# Nanobody variants against an Arabidopsis cystatin

Target, the cystatin domain of Arabidopsis thaliana cysteine proteinase inhibitor 7: GGFSDSKNDWNGGKEIDDIALFAVQEHNRRENAVLELARVLKATEQVVAGKLYRLTLEVIEAGEKKIYEAKVWVKPWMNFKQLQEFKNII

Starting nanobody (VHH), numbered sequentially along the chain: EVQLLESGGGEVQPGGSLRLSCAASGFTDSSGWSSWYRQAPGKQREWVSYISSGGNTYYAESVKGRFTISRDNAKNTLYLQMSSLRAEDTAVYYCAKPYRERDSSGGGFFKTVWGQGTLVTVKP

All structures and binding effects here were computed, not measured.

The site centred on the target helix from Asp17 to Arg29 and the strand around Ala38. Binder Trp33 lay against the helix, Phe110 in CDR3 spanned helix and strand, and framework residues covered the connecting loop. Each variant was compared with its parent, the best design at that point.

## R102Y, G107Y and F109V

The bottom line was slightly poorer predicted binding, so the parent stayed. Binder Tyr107 reached target Phe3, Ser6, Asp9 and Arg39, while Tyr102 and Val109 kept their predecessors' contacts. However, binder Asp103 lost its salt bridge to target Arg39, and Phe110 left target Leu21, possibly offsetting the gains.

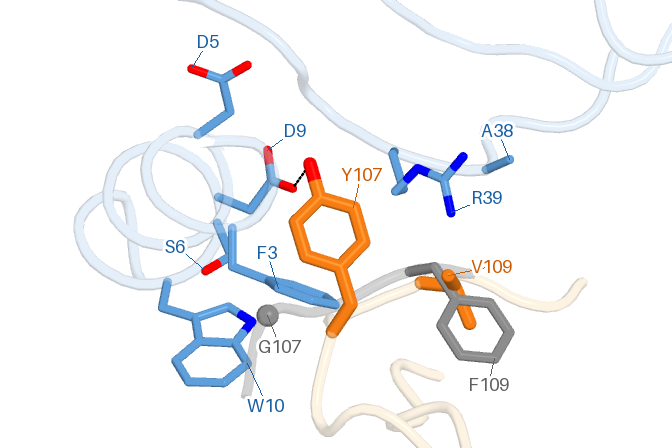
G107Y and F109V near target Phe3, Asp9 and Arg39, with old side chains gray, new ones orange and target residues blue. Only one of the repeated predictions is pictured each time, with dashes for its possible hydrogen bonds; the text counts only contacts that most of the models share.

## Y50L, F109D and F110Y

Of the two, parent and variant, the parent was predicted to bind far better and was kept. Binder Asp109 formed a salt bridge with target Arg39 as Asp103 lost its own. Tyr110 added a hydrogen bond to target Asp17, and Leu50 still met target Gln25. Burying more polar groups may have been costly, but no mutation's share was isolated.

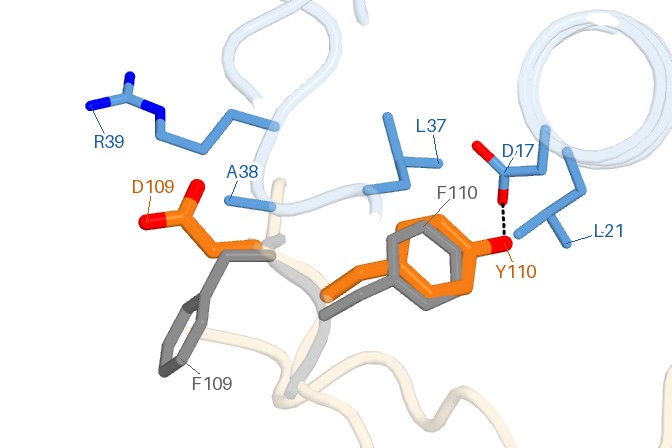
F110Y and F109D with target Asp17, Leu21, Leu37, Ala38 and Arg39.

## W33R, R100M, E101W and G108E

With these mutations introduced, predicted affinity fell sharply, and the variant was dropped. In the parent, Trp33 covered the target helix and Arg100 paired with target Asp17. The variant could not be placed reliably, so losing those interactions was only a plausible explanation.

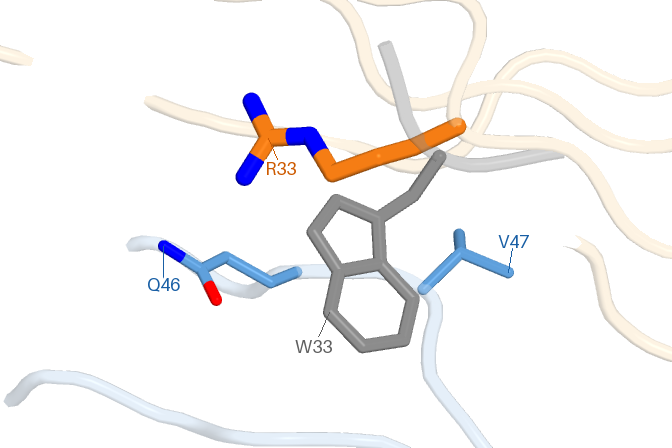
W33R near target Gln46 and Val47, with the parent overlaid on the variant's pose.

## G107R

Variant G107R behaved as a slightly improved binder in the prediction and became the parent. Binder Gly107 had grazed target Trp10, and Arg107 only brushed target Arg39. These contacts did not explain the gain.

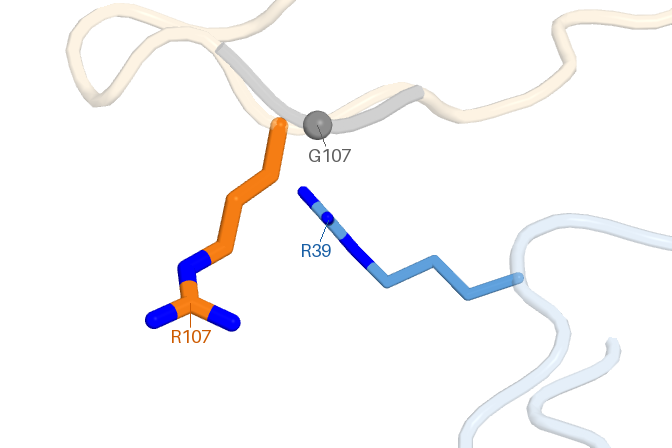
G107R beside target Arg39.

## R100Y

In comparison to the parent, the binder carrying R100Y showed a slight loss of predicted affinity and was set aside. Arg100 had rested on target Trp10 and formed a salt bridge with target Asp17. Neutral Tyr100 met target Asn11 instead, suggesting that the charge pair was modestly useful.

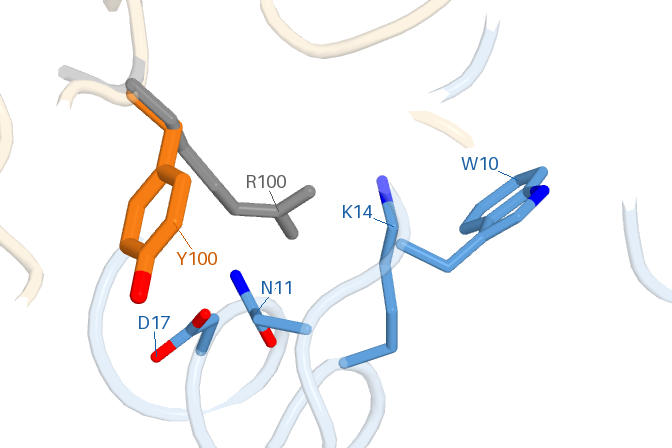
R100Y with target Trp10, Asn11, Lys14 and Asp17.

## Y58Q, S105D, G108V and F109R

The modelled complex was tighter than the parent's, and all four mutations were carried forward. Binder Gln58 settled against target Arg29 and Val108 against target Trp10, both previously marginal contacts. Arg109 stayed against target Arg39, and Asp105 had no stable partner. Closer packing may have helped, though no single mutation could be credited.

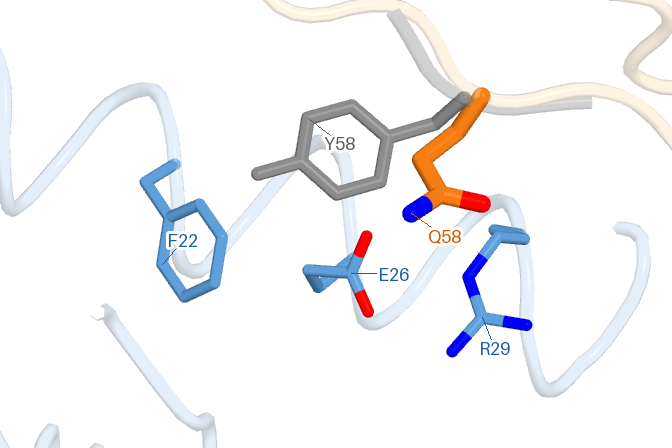
Y58Q with target Phe22, Glu26 and Arg29.

## W33Y, N56S, V108M and T112R

The net result was much poorer predicted binding, and the parent stood. Binder Tyr33 still lay on the helix but lacked tryptophan's hydrogen bond to target Asp18, and binder Ser53 lost its bond there too. Met108 loosened from target Trp10, and Ser56 made no lasting contact. A new salt bridge from Arg112 to target Glu36 apparently could not compensate.

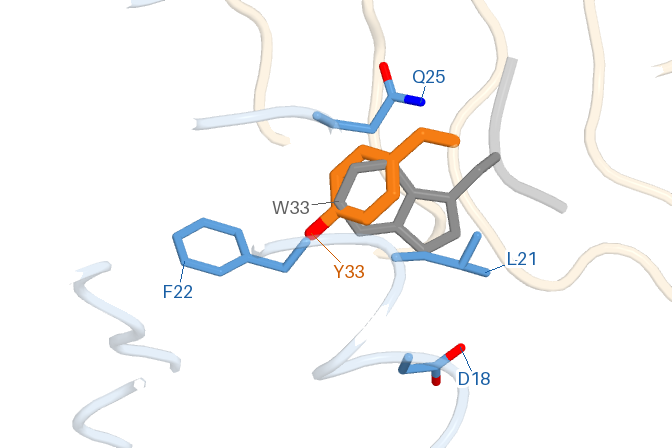
W33Y with target Asp18, Leu21, Phe22 and Gln25.

## W33V, Y59Q, R109L and F110S

Between parent and variant, the better predicted binder by far was the parent, which was retained. No dependable pose emerged for the variant. Shrinking both Trp33 and Phe110 probably removed much of the binder's nonpolar surface against the target helix and strand.

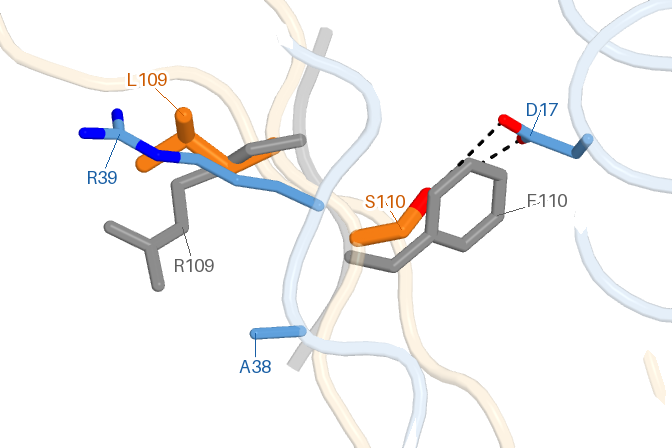
F110S and R109L near target Asp17, Ala38 and Arg39, with the parent overlaid on the variant's pose.

## P98V

With P98V introduced, computed affinity held about steady, and the parent was unchanged. Proline and valine both rested against target Leu21, consistent with either small nonpolar side chain fitting there.

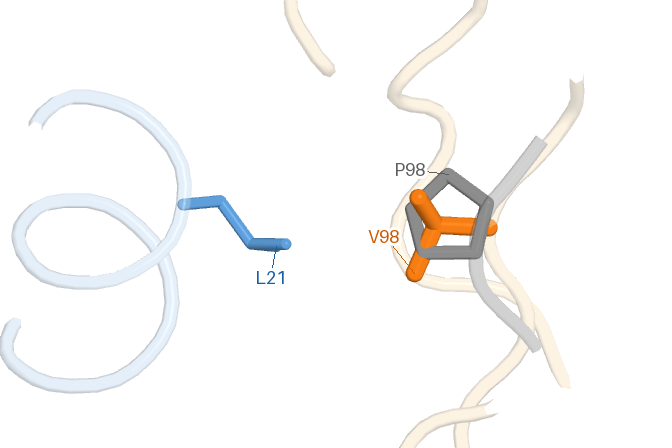
P98V beside target Leu21.

## W33K, G106L and V108R

This variant was modelled as a severely compromised binder and was discarded. Lys33 formed a salt bridge with target Asp18 but gave up tryptophan's contacts with target Phe22 and Gln25. Arg108 gained a salt bridge to target Asp17 and a backbone bond to target Val40, while Leu106 skimmed target Trp10. The new charge pairs seemed a poor substitute for a broad aromatic ring.

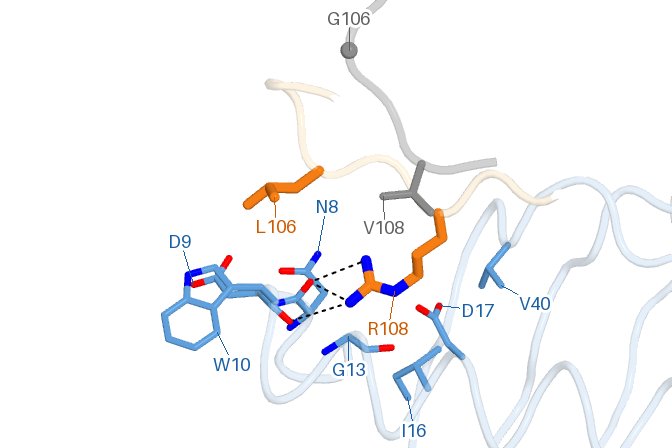
V108R and G106L with target Asn8, Asp9, Trp10, Asp17 and Val40.

## Y50L

Relative to the parent, Y50L showed a loss of predicted affinity and was not kept. Binder Tyr50 had lain against target Gln25 and hydrogen-bonded to target Glu26. Leucine, shorter and without a hydroxyl, hardly reached Gln25 and lost the bond, which probably accounted for the decline.

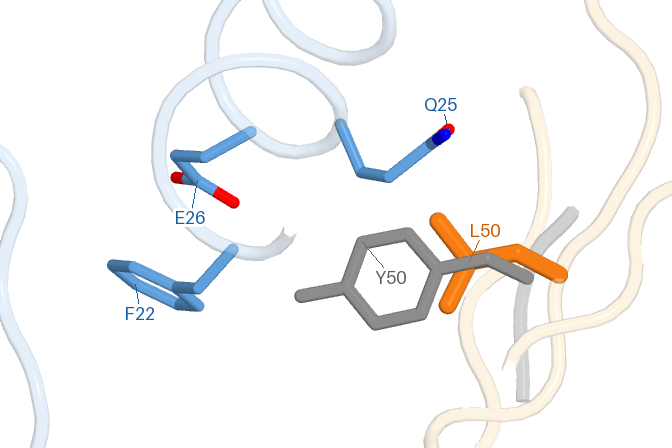
Y50L with target Phe22, Gln25 and Glu26.

## Q58E, R102Y and R109V

The complex was predicted to be about as tight as the parent's, so the parent remained. Binder Glu58 still met target Arg29, and Val109 still met target Arg39. Tyr102 and Val108 lost touch with target Trp10, while Phe110 regained target Leu21. These shifts may have been minor or may have cancelled out.

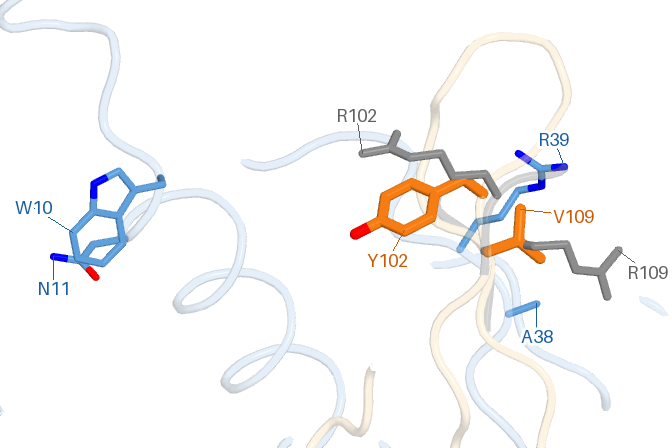
R109V and R102Y with target Trp10, Asn11, Ala38 and Arg39.

## P98V, E101Y and K111R

The bottom line was slightly improved predicted binding, making this variant the parent. Binder Val98 kept the contact with target Leu21, Tyr101 had no consistent partner, and Arg111 just grazed target Leu37. Elsewhere, binder Arg109 gained a salt bridge to target Glu58, though it also neared positively charged target Lys65. P98V alone had been neutral, so the benefit may have come indirectly from the other mutations or the combination.

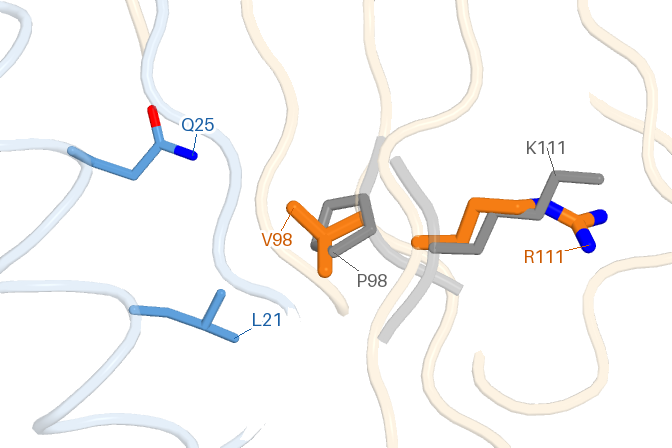
P98V and K111R with target Leu21 and Gln25.

## W33Y, S34M and R107E

Of the two designs, the parent was the better predicted binder and was kept. Binder Glu107 gained a salt bridge to target Arg39, and Met34 made no stable contact. As in the earlier W33Y variant, binder positions 33 and 53 both lost their hydrogen bonds to target Asp18, a likely contributor to the loss.

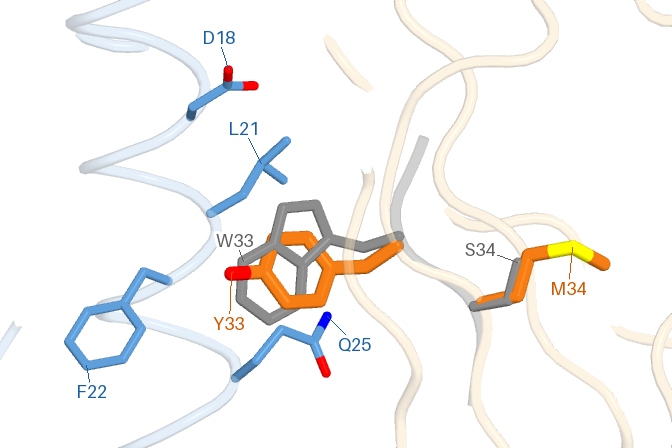
W33Y and S34M with target Asp18, Leu21, Phe22 and Gln25.

## The design with Y58Q, P98V, E101Y, S105D, G107R, G108V, F109R and K111R

The best design overall carried these mutations. It had a confidently modelled interface and was predicted to bind far better than the start.

Its sequence: EVQLLESGGGEVQPGGSLRLSCAASGFTDSSGWSSWYRQAPGKQREWVSYISSGGNTQYAESVKGRFTISRDNAKNTLYLQMSSLRAEDTAVYYCAKVYRYRDSDGRVRFRTVWGQGTLVTVKP

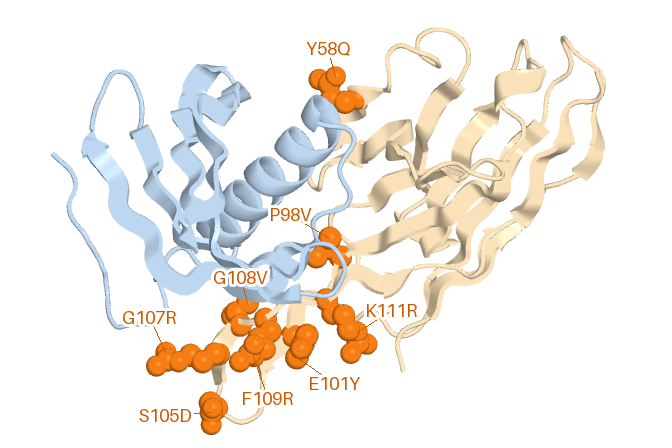
The final complex, with the target pale blue, the binder pale orange and side chains differing from the start as orange spheres.

## What the target asks of a binder

The predictions favored aromatic side chains along the target helix. Binder Trp33 covered target Leu21, Phe22 and Gln25 and, alongside binder Ser53, hydrogen-bonded to target Asp18. Tyr50 reached target Gln25 and Glu26, while Phe110 lay between target Leu21 and Leu37. Every variant replacing one of these aromatics fared worse, although only Tyr50 was changed alone.

Around this core, the predictions modestly favored a positive charge at binder position 100, opposite target Asp17, and accepted proline or valine at 98. Binder positions 58, 102 and 109 appeared more tolerant. Framework Tyr37, Trp47 and Trp114 contacted the target between Asn28 and Glu36 but were never varied.

The predictions argued against shrinking the core aromatics, giving up the hydrogen bonds to target Asp18, or counting on new salt bridges to repay those losses.